A lone tyrosine, set in a glutamate-rich strand beside a helix, marks the site on this OsmC family protein from Caldalkalibacillus thermarum. The binder is a nanobody, and both chains are numbered sequentially, without an antibody numbering scheme. All structures and effects here are computed, not measured, so real binding may differ.

Target: MKETLTYRAKENGFIINLPYGELHVSGDAQYGFRPYQLLVSAVAVCSGGVLRKILHKQRIKIDDIALSAEVTRREEGAQEIEKIHIHFKITGKNLSEQKIEKALALTRKHCSMVQSVKDSIEISESYELIDPEEN

Starting nanobody: EVQLVESGGGLVQPGGSLRLSCAASGRYFGPAVMGWFRQAPGKGRELVASIRLFDGKTYYPDSVEGRFTISRDNAKRMVYLQMNSLRAEDTAVYYCAAGSIIYGKTKYRYWGQGTQVTVSS

This is the structural model for those sequences.
């Protein structure tokens, strides 16, 4: 399947109109979202969405998933992203470590954004389980 | 699924310094926390340093606070323990461990084979 995305130049960046709204991208954060942060966001949020879907299909009830992503860039050259580590904070009662770890493995396999970059960016995941009554 | 290999142990004089290294490898997911434990002859394992890999927050018990420093290099999958001002009571086998935070408690599921640190005149 083939799709064309068309961008227009603006002062200090580029813009595209997407179904959800306008997307402004710039290397200068005053004028749009930074490209590397958009790439990292795509990987992290895709992973979070896939995990939520898998847990739902497996009848595993959770109250929340929060994400953080740590980005490592090469120090020289184009300073390309070397590694993205995604930490999942999973809130829910009586969650099984074994089932959550299995769901995370399936998430990696089925996340299209992780699969799209896996040969050039090292992707790793970690998690913690949080009691909804203490948060 | 996570393999840990320690290195850097040895014999050192009191007041000396030593740096331990822990290389982590594995598939599917990484640890949220890594720590260093030690076990002296006839004693149980005790935590001497830990670090949360996702935000870098550290912990040290009073017995080593100010003398030991844990650090990480996530790009190289390495965790280090810098031990300064070593004392005879620091003599032990040192183990690298990795785990997750489960309902407010750190659960260390993966352990290295250990490296001997001997502090002796």
């Amino acid at each position: 399947m083939k799709e064309t995305l068309t961008y227009r130049a603006k002062e200090n960046g580029f813009i595209i109109n997407l179904p959800y709204g306008e997307l402004h991208v710039s290397g200068d954060a005053q004028y749009g979202f930074r490209p590397y942060q958009l790439l990292v966001s795509a990987v992290a949020v895709c992973s979070g969405g896939v995990l939520r879907k898998i847990l739902h299909k497996q009848r595993i009830k959770i109250d929340d998933i929060a994400l953080s992503a740590e980005v490592t860039r090469r120090e020289e050259g184009a300073q390309e992203i070397e590694k993205i580590h995604i930490h999942f904070k999973i809130t829910g009662k009586n969650l099984s470590e074994q089932k959550i770890e299995k769901a995370l493995a399936l998430t990696r396999k089925h996340c299209s954004m992780v699969q799209s970059v896996k040969d050039s960016i090292e992707i790793s995941e970690s998690y913690e389980l949080i009691d909804p009554e203490e948060n | 699924e996570v393999q840990l290999v320690e290195s850097g142990g040895g014999l050192v004089q009191p007041g000396g310094s030593l740096r331990l290294s822990c290389a982590a490898s594995g598939r599917y997911f990484g640890p949220a926390v890594m720590g260093w434990f030690r076990q002296a002859p006839g004693k149980g394992r005790e935590l001497v340093a830990s670090i949360r890999l996702f935000d870098g927050k550290t912990y040290y018990p009073d017995s080593v606070e100010g003398r030991f420093t844990i650090s990480r290099d996530n790009a190289k999958r390495m965790v280090y323990l810098q031990m300064n001002s070593l004392r005879a009571e620091d003599t032990a086998v040192y183990y690298c461990a990795a785990g997750s935070i489960i309902y407010g408690k750190t659960k260390y599921r993966y352990w290295g084979q250990g490296t001997q640190v001997t502090v002796s005149s």

At the start, the binder's CDR1 and CDR3 loops both meet the target strand that carries Y127, and both reach the helix bearing target E97 and E101. CDR2 touches target H87 on another strand. Each step mutates the baseline, the best design so far.

For the I102S/Y103K variant, binding to the target probably deteriorates sharply. In the baseline's CDR3, I102 rests against target E97, Y127 and L129, while Y103 lies along target L129, I130 and D131 and hydrogen-bonds to the target backbone. The variant has no reliable modelled placement. Lost hydrophobic surface is a plausible cause, though neither mutation is isolated.

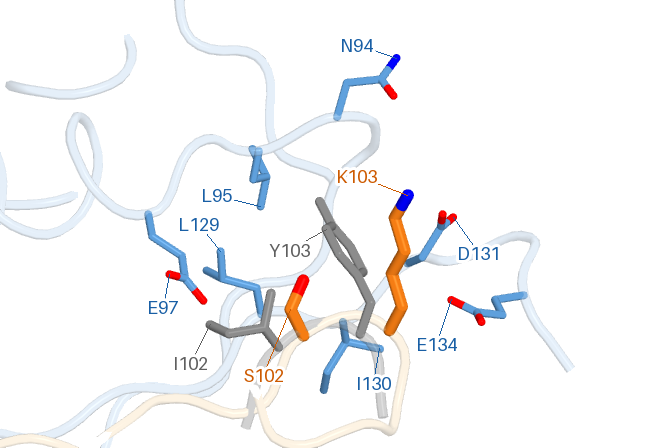
I102S/Y103K near target E97, L129, I130 and D131, with old side chains gray, new ones orange and target residues blue. Only one of the repeated predictions is pictured each time, with dashes for its possible hydrogen bonds; the description keeps to bonds found in a majority of the models.

F29E/I101T, compared with the baseline, is predicted to reduce affinity. Binder F29 in CDR1 touches target E101 and E125, and binder I101 in CDR3 leans on target E128. The new arrangement is uncertain. A glutamate among glutamates may be repelled, but the threonine could also contribute.

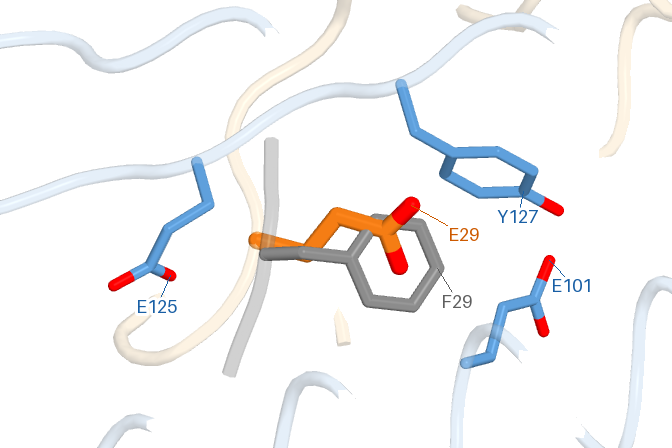
F29E with target E101, E125 and Y127.

Y103F, within CDR3, is expected to disfavor binding. Phenylalanine keeps the ring contacts and the backbone pairing with target L129, but loses the hydrogen bonding to the backbone of target G92, N94 and L95. The tyrosine's hydroxyl therefore appears to anchor the binder to this target loop.

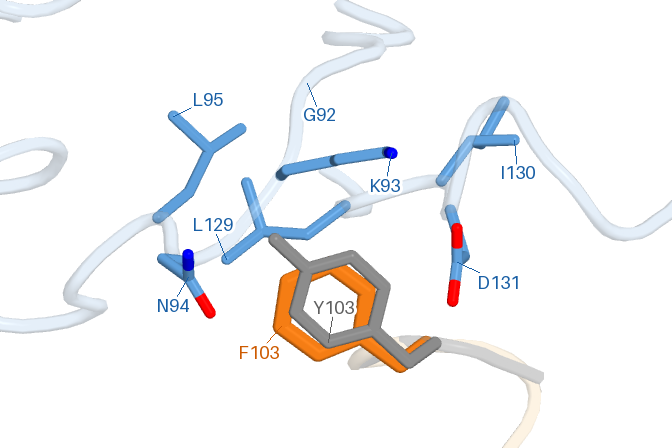
Y103F with target G92, N94, L95 and L129.

For F54V/S100G, binding probably weakens. Binder F54 in CDR2 contacts target H87, and binder S100 in CDR3 contacts target Y127. Both side chains shrink, and glycine adds flexibility, but with no dependable model of the complex the loss cannot be assigned to either.

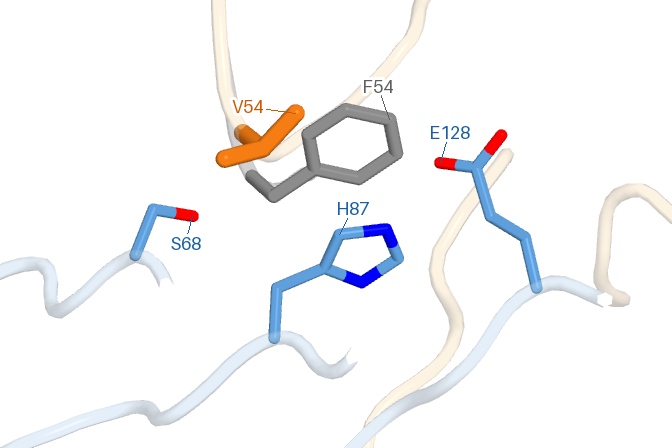
F54V with target S68, H87 and E128.

G30L is predicted to enhance affinity over the baseline. This CDR1 glycine offers only a backbone hydrogen bond to target E125. Leucine gives that up and settles against target E101, L104, E125 and Y127, apparently filling space between helix and strand. G30L joins the baseline.

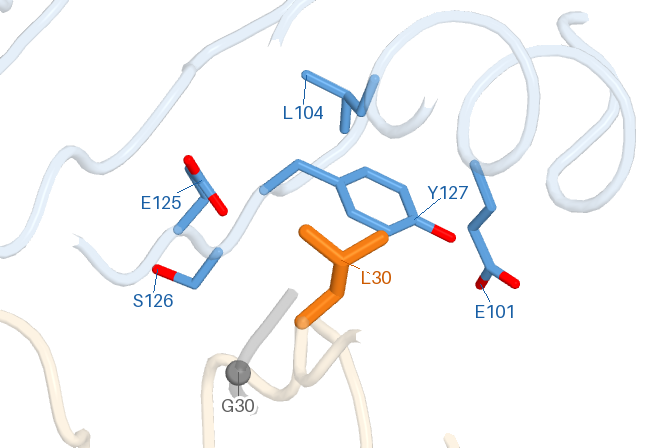
G30L with target E101, L104, E125 and Y127.

F54N, in CDR2, is expected to work against binding. Asparagine still touches target H87, but binder I102 loses contact with target Y127. The cost may therefore involve a shift elsewhere in the interface.

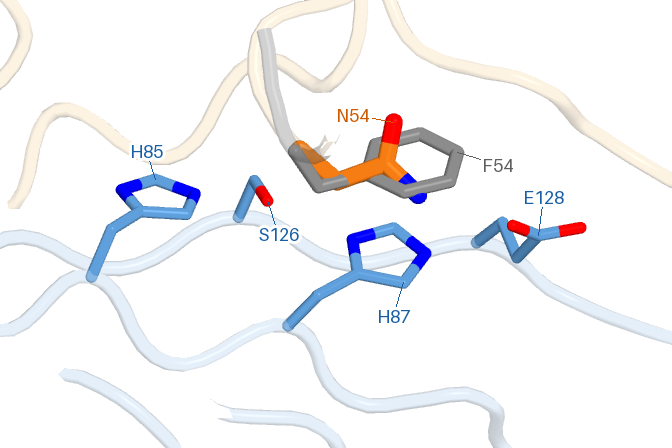
F54N with target H85, H87 and E128.

For Y28G, binding probably persists about unchanged. The CDR1 tyrosine lies against target A105 and R108, whereas glycine makes no lasting contact. The ring seems dispensable here, but without a gain the baseline keeps it.

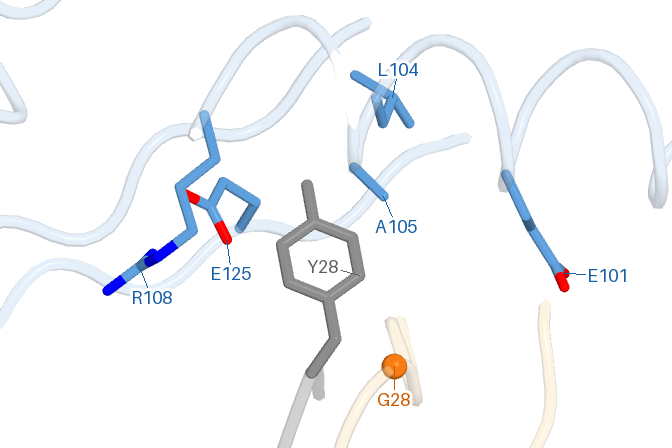
Y28G with target A105 and R108.

L53H/R109Y is predicted to reduce affinity greatly. Binder L53 in CDR2 only grazes target E70, while binder R109 in CDR3 forms a salt bridge with target E101. The variant cannot be placed reliably. Removing a positive charge beside an acidic helix is a likely cost, although the histidine's share is unknown.

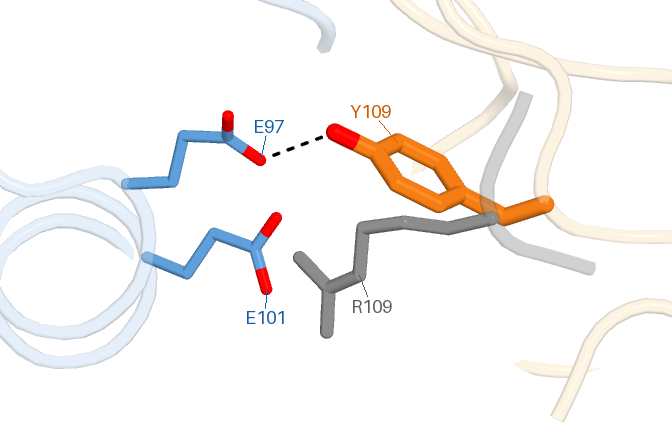
R109Y with target E97 and E101.

F54H/R109Q is expected to disfavor binding strongly. Histidine retains contact with target H87, and glutamine trades the salt bridge to target E101 for a hydrogen bond to target E97. Binder L30 also leaves the helix for target H85. Charge at binder position 109 again seems relevant, but the two mutations remain confounded.

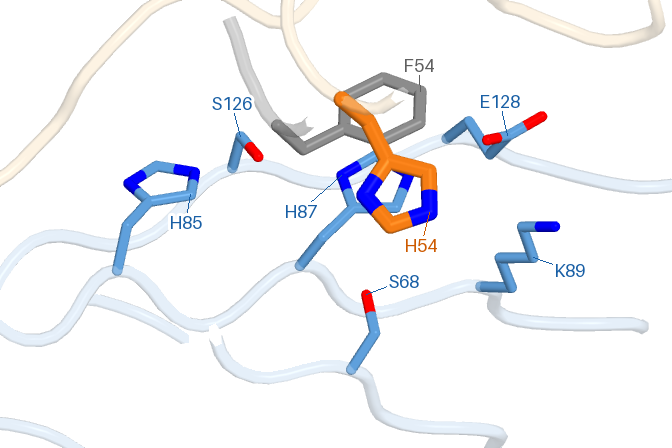
F54H with target H85, H87 and K89.

For Y28L, binding probably deteriorates severely. Leucine keeps contact with target R108 but loses A105, and binder L30 moves from target E101 and L104 toward H85. Since glycine is tolerated at position 28, the trouble is more likely a rearranged CDR1 than the missing ring.

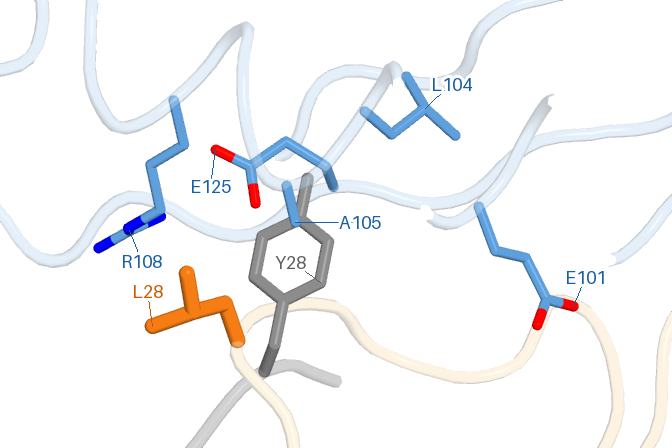
Y28L with target L104, A105 and R108.

G104F, relative to the baseline, is predicted to cut affinity steeply. This CDR3 glycine just brushes target L129, and the variant finds no trustworthy placement. A large ring may not fit, or the loop may need a backbone shape that glycine allows.

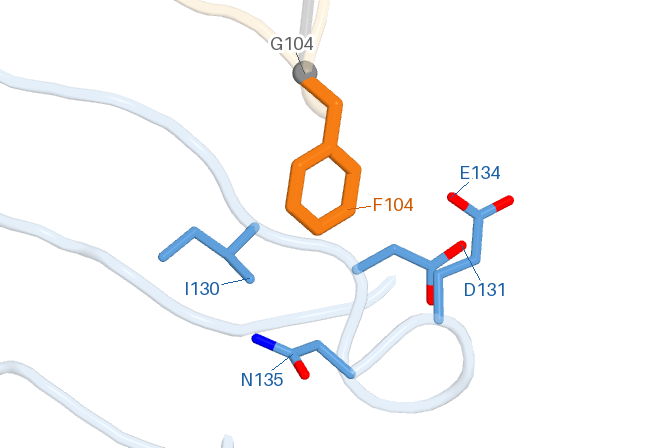
G104F with target I130, D131 and E134.

Y28R, within CDR1, is expected to disfavor binding. Arginine touches target A105 and R108 as tyrosine does, but brings its positive charge close to that of R108. Repulsion would explain why it fares worse than having no side chain.

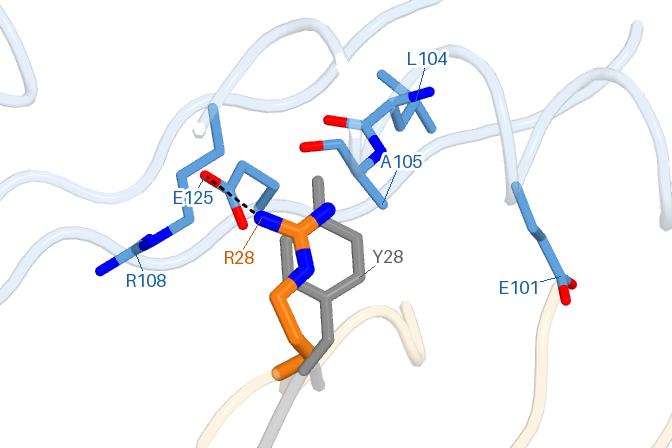
Y28R with target A105 and R108.

For A32L, binding probably falls substantially. The CDR1 alanine sits at the edge of contact with target H87, S126 and Y127, and the leucine variant has no settled placement. Light contact need not mean spare room: leucine may crowd the strands.

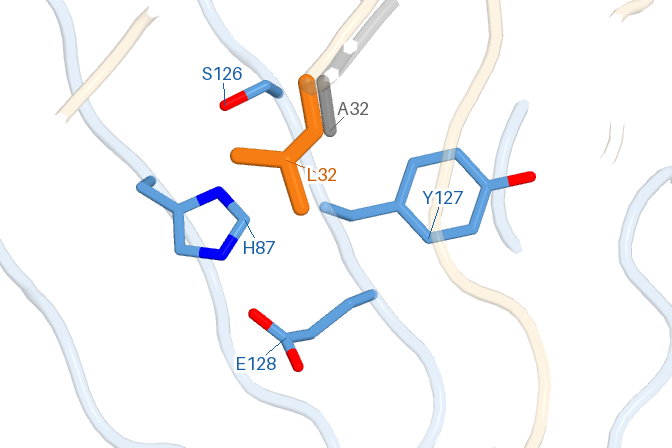
A32L with target H87, S126 and Y127.

F29L/S100P is predicted to enhance affinity. Binder F29 now only skims target E125, whereas L29 nestles against target E101, E125 and Y127. Binder L30 shifts to target H85 and S124, and binder Y28 gains a backbone hydrogen bond with target E125. Proline keeps the serine's contact with target Y127 and may stiffen CDR3. Both mutations enter the baseline, their shares unresolved by this step.

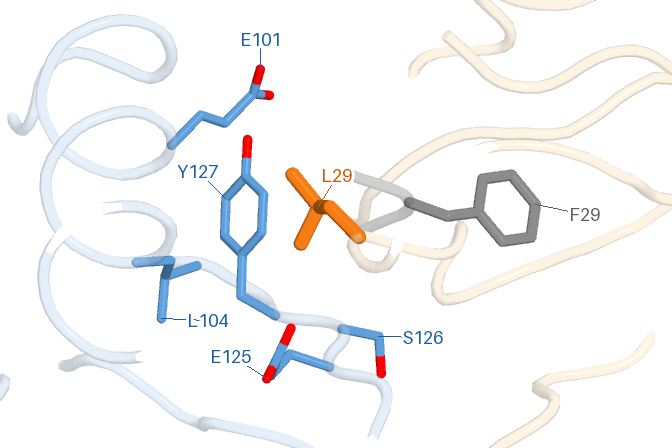
F29L with target E101, E125 and Y127.

K107R/R109K, within CDR3, is expected to favor binding. Binder position 107 still forms a salt bridge with target E97, and position 109 with both E97 and E101, while framework R72 loses its bridge to target E70. These contacts do not explain the gain. The pair is carried forward.

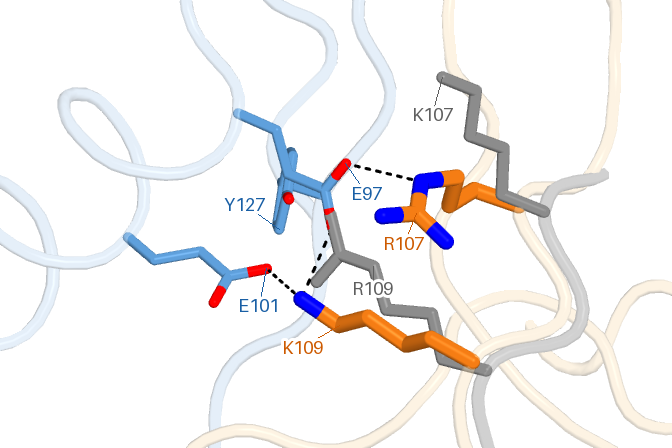
K107R/R109K with target E97, E101 and Y127.

For the P100S reversion, binding probably deteriorates sharply. Serine hydrogen-bonds to target E97 in place of proline's contact with target Y127. This isolates proline as important in the present baseline, perhaps for both its nonpolar ring and its rigidity.

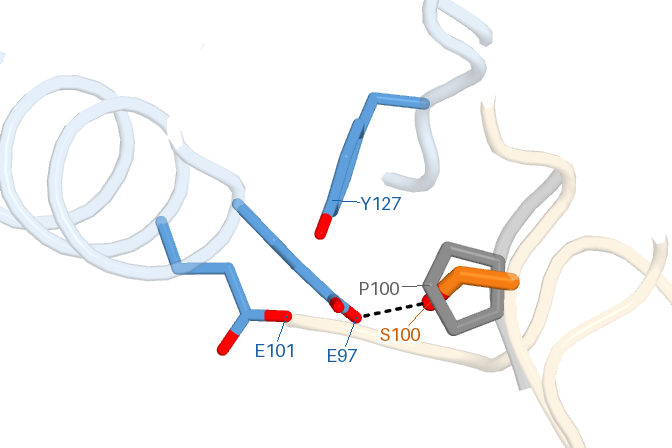
P100S with target E97, E101 and Y127.

F54N, compared with this newer baseline, is predicted to roughly preserve affinity. Asparagine keeps contact with target H87 but loses K89, and binder R52 comes near the like charge of that lysine. The same mutation was costly earlier, so its effect seems to depend on the rest of the binder. F54 stays.

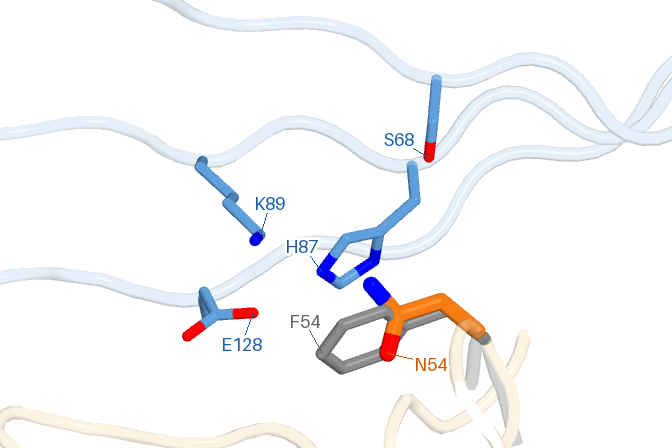
F54N with target H87 and K89.

L29K/F54Q is expected to disfavor binding strongly. Lysine forms a salt bridge with target E101 but gives up leucine's snug contacts, including target Y127. Glutamine hydrogen-bonds to target H87 and loses K89. The tolerance just seen for asparagine points toward the lysine as the cause, though it is not tested alone.

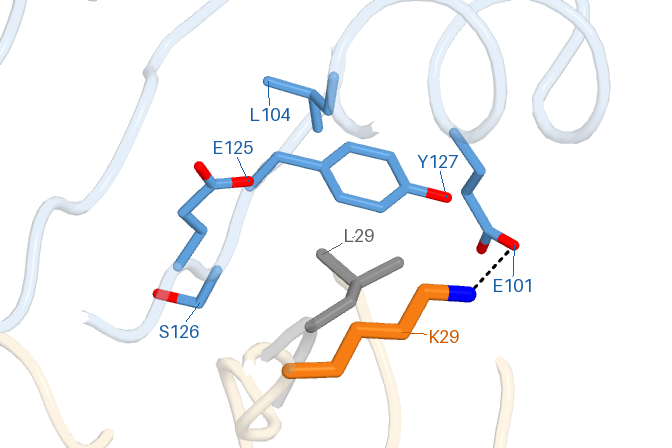
L29K with target E101, E125 and Y127.

The best design overall carries F29L/G30L/S100P/K107R/R109K. It has a confidently modelled interface and is predicted to bind far better than the start.

Final nanobody: EVQLVESGGGLVQPGGSLRLSCAASGRYLLPAVMGWFRQAPGKGRELVASIRLFDGKTYYPDSVEGRFTISRDNAKRMVYLQMNSLRAEDTAVYYCAAGPIIYGKTRYKYWGQGTQVTVSS

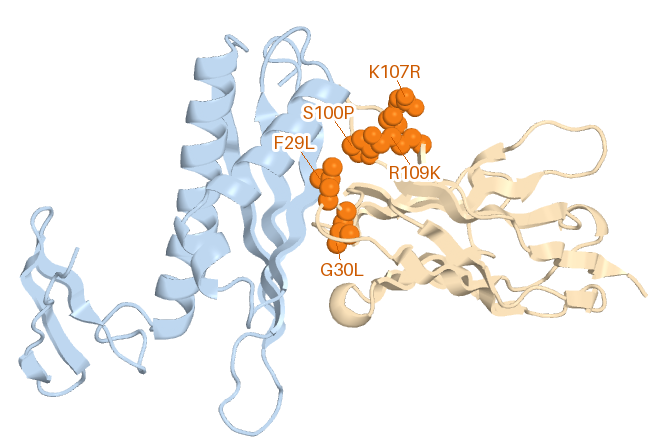
The final complex, with the target pale blue, the binder pale orange and side chains that differ from the start as orange spheres.

The predictions favor nonpolar side chains around target Y127, supplied by binder L29, P100 and I102, with L30 nearby against target H85 and S124. They favor backbone pairing along the target strand, from CDR1 at E125 and CDR3 at L129, and a tyrosine at binder position 103 whose hydroxyl reaches the neighboring target loop. Target E97 and E101 are best met by positive charges, here binder R107 and K109.

The predictions argue against bulk at binder positions 32 and 104, leucine or arginine at 28, and probably charge at 29. Phenylalanine is the safest choice tried at binder position 54, although asparagine is tolerated in the final background. On this target, a new hydrogen bond or salt bridge does not appear to repay lost nonpolar contact with Y127.